The target is a two-component system response regulator from Zobellia.

Its sequence: MTTKVLIVEDNLIIQMFIEHIITNVGSTHVKTADNGEDALYIIESYMPDVVLLDIGLSGTLNGIETATFIKEKYKIPFVYITGSSDLGTLESARKTGPIHILKKPIDEYELTSEFEIIRQKLYESKFESSK

Our starting minibinder: GPKIKVDASEKDGIATITVKIGDDVVELTADVSSPIPRFTLYQISDSIAALVVYEGGDLIVDVTVKGSDEVKTLRSPDHQLVADFLGEVLRRYL

This is the structural model for those sequences.
Amino acid sequence: MTTKVLIVEDNLIIQMFIEHIITNVGSTHVKTADNGEDALYIIESYMPDVVLLDIGLSGTLNGIETATFIKEKYKIPFVYITGSSDLGTLESARKTGPIHILKKPIDEYELTSEFEIIRQKLYESKFESSK
Amino acid sequence: GPKIKVDASEKDGIATITVKIGDDVVELTADVSSPIPRFTLYQISDSIAALVVYEGGDLIVDVTVKGSDEVKTLRSPDHQLVADFLGEVLRRYL
Repeated sequence: MTTKVLIVEDNLIIQMFIEHIITNVGSTHVKTADNGEDALYIIESYMPDVVLLDIGLSGTLNGIETATFIKEKYKIPFVYITGSSDLGTLESARKTGPIHILKKPIDEYELTSEFEIIRQKLYESKFESSK
Repeated sequence: GPKIKVDASEKDGIATITVKIGDDVVELTADVSSPIPRFTLYQISDSIAALVVYEGGDLIVDVTVKGSDEVKTLRSPDHQLVADFLGEVLRRYL
């Protein structure tokens, strides 16, 4: 079973790094978006199993707004990517109900390990829903 | 903008670039004792991210600013030169 992932990130290095590592994990298909509006457009046809979303996303929709919209309208689980140690930002982010949080700094082995945890959570969720 | 200080050091096979941005400190590290390169992603500020790796005797830093499609790269065996490069990028955009 291939896990379909959408990465929403407006920093090129962050986007490229995460895409590369998740592609190399295997049994994955990955698409990227540079902002929340493009992410919503892509979701209409791509239908990802999970959205990985930078909490610091800028533009018309910020990261928390984008995540909330995706979850409420499409019922797609999401994961925040954060480099912030700001307790207020993390506290607000946690209240939106992500299934996982990825913290920077992160190397390629850590990201691989974290993604396997995310994939297991997705599998468990789908299994429970299909009963 | 904020006062920016950079310094490179090495201890116990770990190269460290210490970046001070005002009162905030970010440490970028690489294992220089390992023959296997390992890329590490750092968020240096809200707008600046970097990838760091040690490969072939060189420390390599790729840096980009949010909203830019330009990646700025320096590769050097001189760790202080890499730190100074990072400081230059930070002073330009912060």

Nothing here is measured in a lab: the structures are predicted, and each outcome reflects how a model scores the interface.

We begin with L41->Q, on the binder's fourth strand, and it scores far below the starting design, our baseline. The leucine rests against target I14, F17, K104 and I106, and its backbone hydrogen-bonds to that of I106. With glutamine, the model cannot place the binder reliably. A polar amide probably suits this greasy patch poorly.

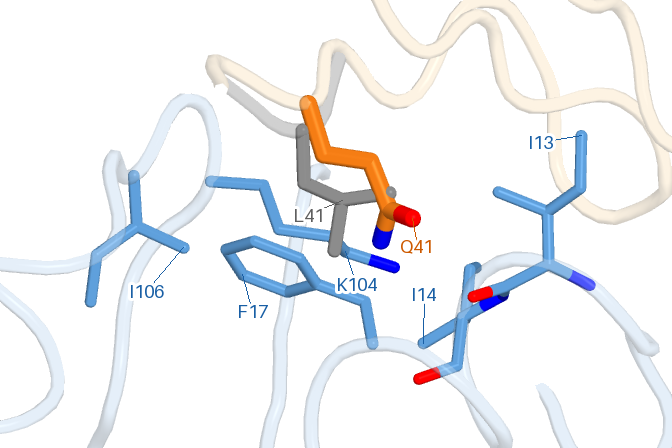
L41->Q laid onto the baseline pose, with the old side chain gray, the new one orange, and target I13, I14, F17, K104 and I106 blue. Throughout, dashed lines are the polar contacts of just the one model drawn; the text follows the consensus of the predictions, so the two can differ.

Next, the loop mutation R38->W scores about level with the baseline. Arginine lies against target D107 and Y109 and forms a salt bridge with D107. Tryptophan gives up the bridge but touches both residues and E108 too, which may compensate. We keep arginine.

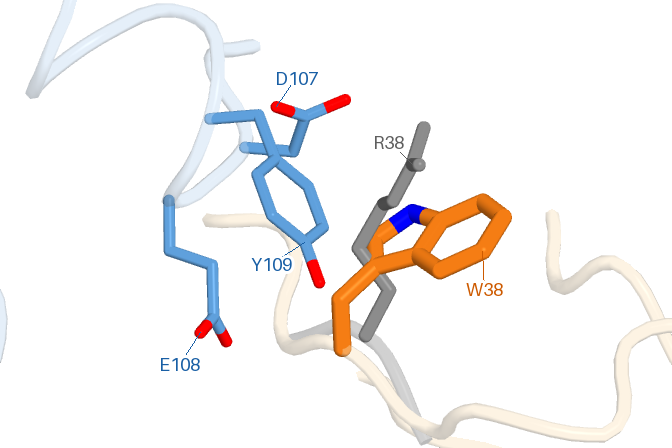
R38->W beside target D107, E108 and Y109.

V71->A, on strand seven, drops the score far below the baseline. Valine touches target I13, and trimming it to a methyl group leaves no dependable complex. Even this small hydrophobic contact seems to matter.

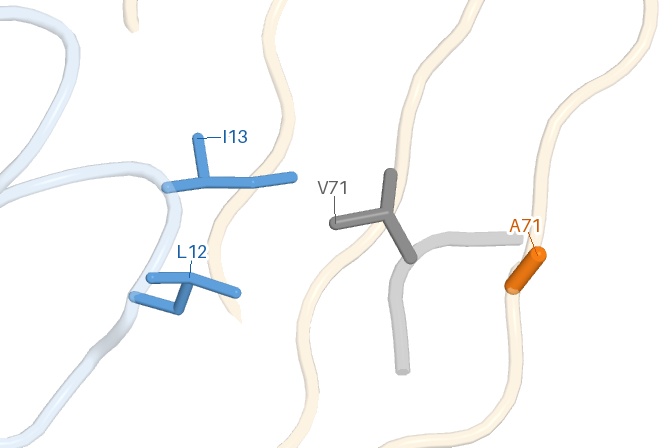
V71->A laid onto the baseline pose, near target L12 and I13.

With A49->Y, on strand five, the design scores far below the baseline. Alanine sits against target I14, whereas tyrosine leaves the binder's placement uncertain. Presumably there is no room for a ring.

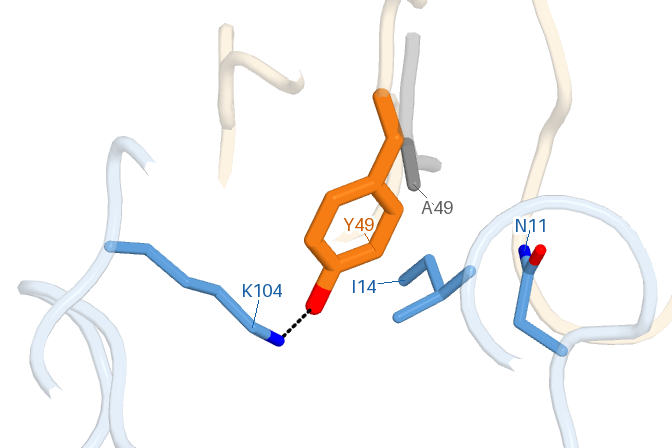
A49->Y with target N11, I14 and K104.

D62->S, on strand six, leaves the score essentially unchanged. Aspartate and serine both merely graze target I13, so there seems little to gain or lose, and aspartate stays.

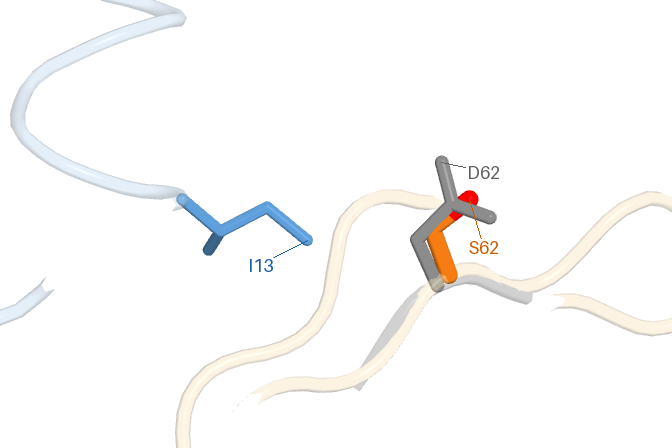
D62->S near target I13.

Now L41->M, which scores far below the baseline. Methionine keeps the backbone bond to target I106 and the contacts with I14 and F17, but no longer nestles against K104 or I106. A new hydrogen bond from binder T64 to target N11 does not make up the difference. Being hydrophobic is apparently not enough here; shape counts too.

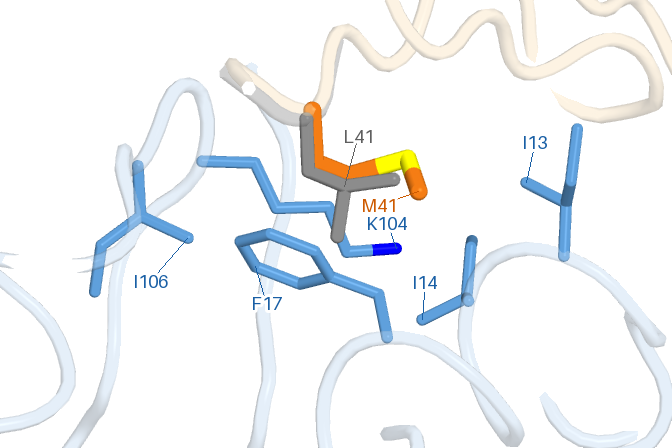
L41->M among target I13, I14, F17, K104 and I106.

The loop mutation G67->R scores below the baseline. Glycine only brushes target D10, while arginine leans on it and adds a hydrogen bond between their backbones. Elsewhere, binder F39 gains contact with target E108, and binder L41 loses target K104. That loss may contribute, but the contacts do not clearly explain the decline.

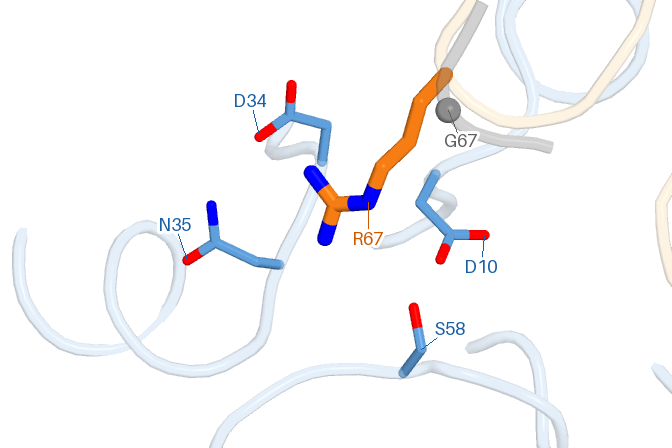
G67->R with target D10, D34, N35 and S58.

Back on strand five, L51->Y comes in far below the baseline. Leucine meets target I13 and F17, both on a helix, and with tyrosine no convincing arrangement emerges. The larger, stiffer side chain may crowd that helix.

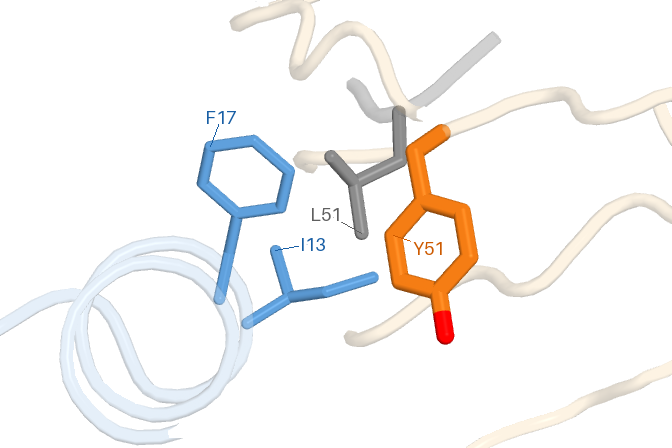
L51->Y facing target I13 and F17.

At the same position, L51->D also scores far below the baseline, again without a trustworthy pose. Bulk is an unlikely cause this time. Aspartate would have to bury a charge against target I13 and F17, shedding water with no polar partner in return.

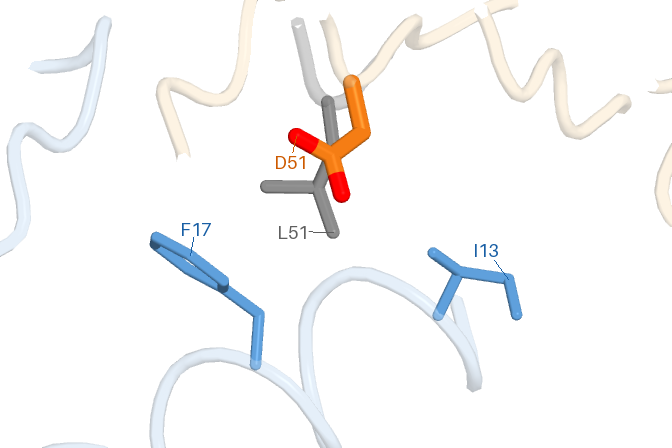
L51->D facing target I13 and F17.

L41->V scores on a par with the baseline. Valine retains target I14, F17 and I106, backbone bond included, and trades K104 for I13. Around it, binder F39 picks up target E108 and binder Q43 picks up target I14. Binder K66 exchanges its packing against target D10 and its hydrogen bond to target G56 for a salt bridge with D10. A compact, branched hydrophobe appears acceptable, but with no gain, leucine stays.

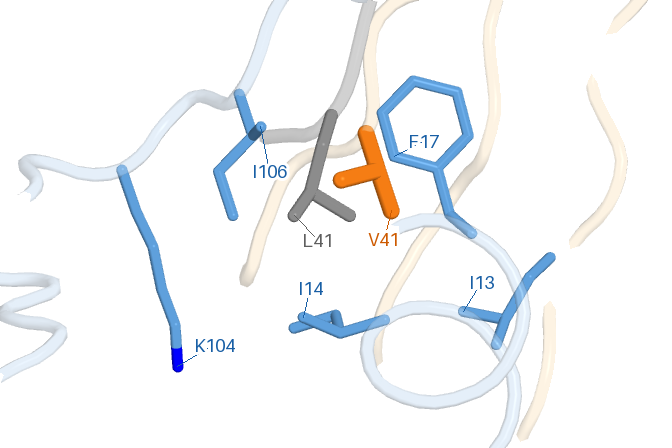
L41->V among target I13, I14, F17, K104 and I106.

Further along strand four, Q43->I sends the score far below the baseline. Glutamine lies against target K104 and hydrogen-bonds to it. Isoleucine's side chain cannot make that bond, which may be why the model no longer settles on a complex.

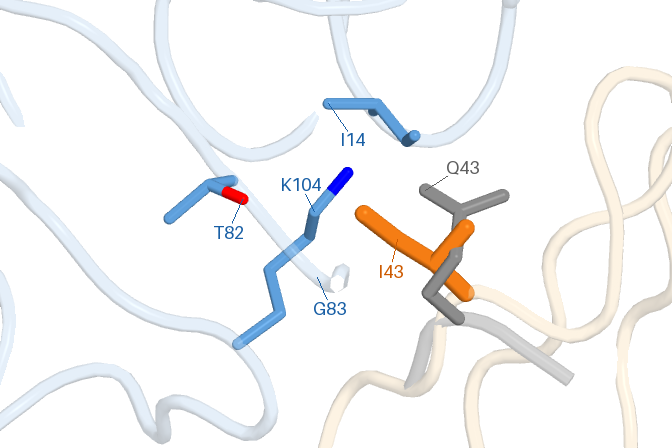
Q43->I laid onto the baseline pose, with target I14, T82, G83 and K104.

T64->S, on strand six, scores above the baseline. Threonine simply touches target I13. Serine keeps that contact and adds hydrogen bonds with target N11 and the backbone of I13. Removing a methyl group plausibly lets the strand settle closer to where the target's loop enters its helix. We carry S64 forward in the new baseline.

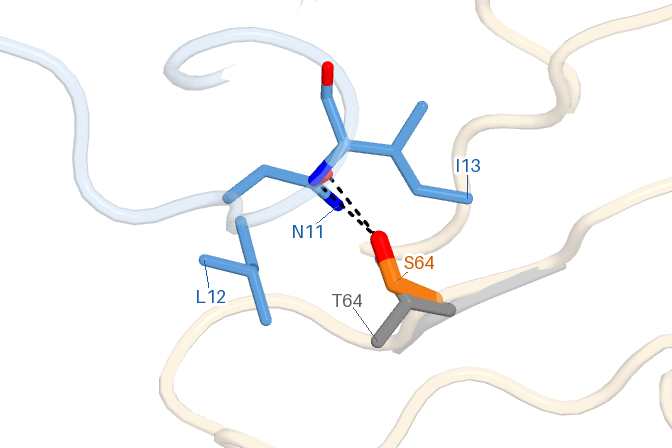
T64->S beside target N11, L12 and I13.

On that background, L41->Y scores far below the baseline. Leucine's fit among target I14, F17, K104 and I106 gives way to an unreliable pose. Tyrosine is probably too big for a site that accepts leucine and valine.

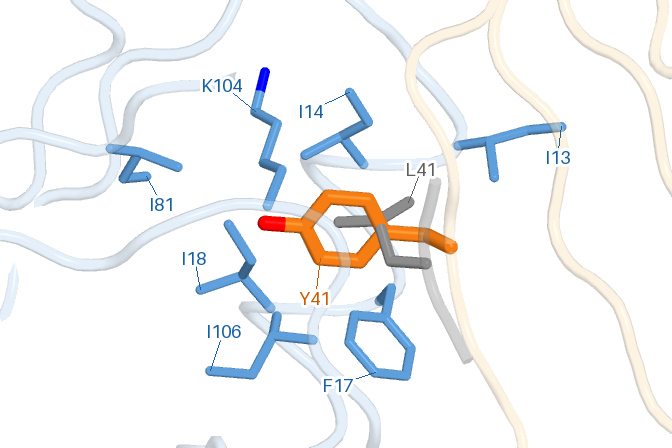
L41->Y surrounded by target I13, I14, F17, I18, I81, K104 and I106.

L51->V lifts the score above the baseline. In the S64 design, leucine reaches only target F17, while valine meets both I13 and F17. Binder D62 also comes to rest on target I13, although binder S64 loses its bond to that residue's backbone. Recalling tyrosine and aspartate, we can infer that a small nonpolar side chain seats this helix best. V51 joins the baseline.

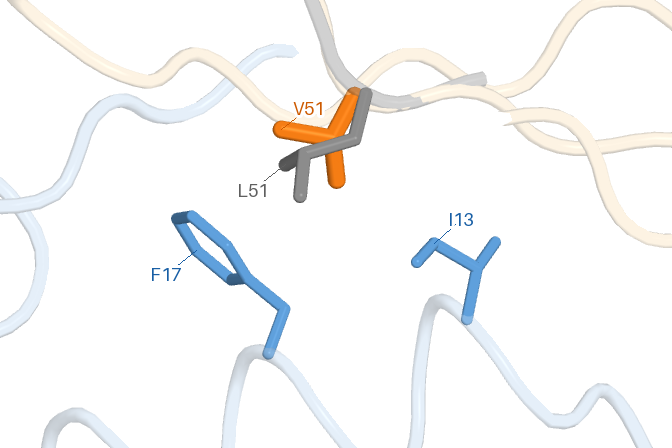
L51->V facing target I13 and F17.

With S64->R, the score falls far below the baseline. Serine touches target I13 and makes a backbone hydrogen bond with target N11; arginine yields no credible placement. Since serine also outscores threonine, space here is likely tight.

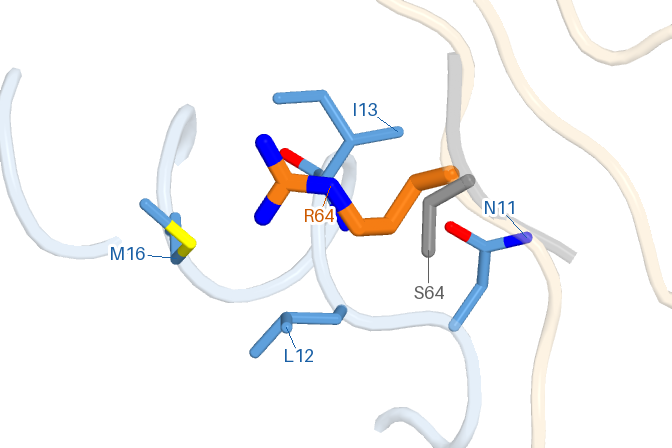
S64->R laid onto the baseline pose, near target N11, L12, I13 and M16.

The charge reversal R38->E scores far below the baseline. The salt bridge to target D107 and the packing against D107 and Y109 disappear, leaving two negative charges close together. Binder F39 also loses a backbone hydrogen bond to target E108. Tryptophan manages without the bridge, so repulsion and lost packing are the likelier causes.

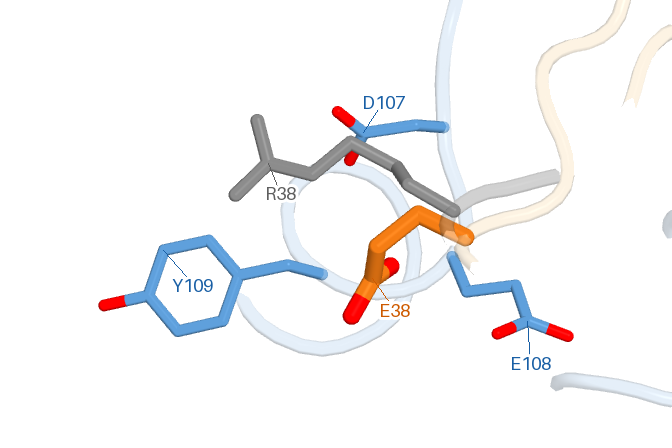
R38->E beside target D107, E108 and Y109.

Next door, F39->R scores above the baseline. Arginine preserves phenylalanine's backbone hydrogen bonds and packing with target E108, then adds a salt bridge to it. Binder P37 gains a backbone hydrogen bond to target Y109 as well. A second positive charge seems well matched to this acidic stretch, and we keep it.

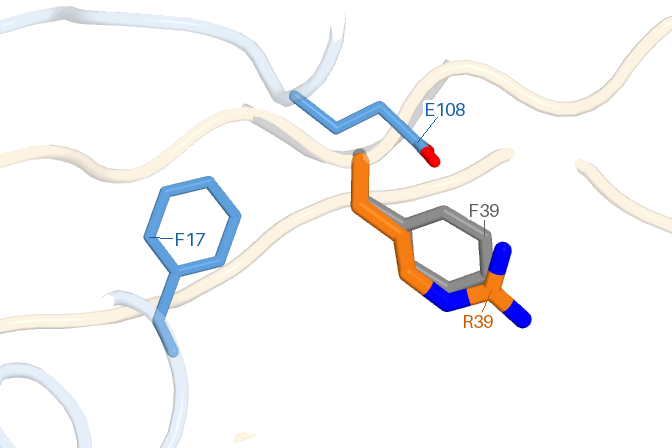
F39->R with target F17 and E108.

So the best design is T64->S + L51->V + F39->R. It scores far above the start, and its interface is predicted with confidence.

Its sequence: GPKIKVDASEKDGIATITVKIGDDVVELTADVSSPIPRRTLYQISDSIAAVVVYEGGDLIVDVSVKGSDEVKTLRSPDHQLVADFLGEVLRRYL

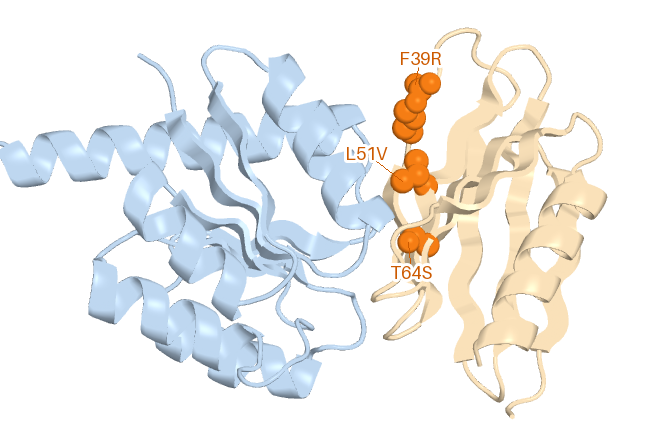
The whole final complex, with the target pale blue, the binder pale orange, and the side chains changed by T64->S + L51->V + F39->R as orange spheres.

What does this target want from a binder? First, the predictions favor modestly sized hydrophobic side chains against target I13, I14 and F17. On the binder, that means leucine or valine at 41, alanine at 49, and valine at 51 and 71, with the backbone of 41 paired to target I106.

Second, they favor well-matched polar partners around that patch: binder Q43 for target K104, and a small serine at binder 64 for target N11. Opposite the acidic target pair D107 and E108, they favor arginines at binder 38 and 39, though tryptophan scores similarly at 38. Binder 62 seems more forgiving, taking aspartate or serine in the starting design.

As for what to avoid on the binder, the predictions disfavor bulk at 41, 49, 51 and 64, glutamine or methionine at 41, and negative charge at 38 or 51. They also go against isoleucine at 43, arginine in place of glycine at 67, and shrinking 71 to alanine.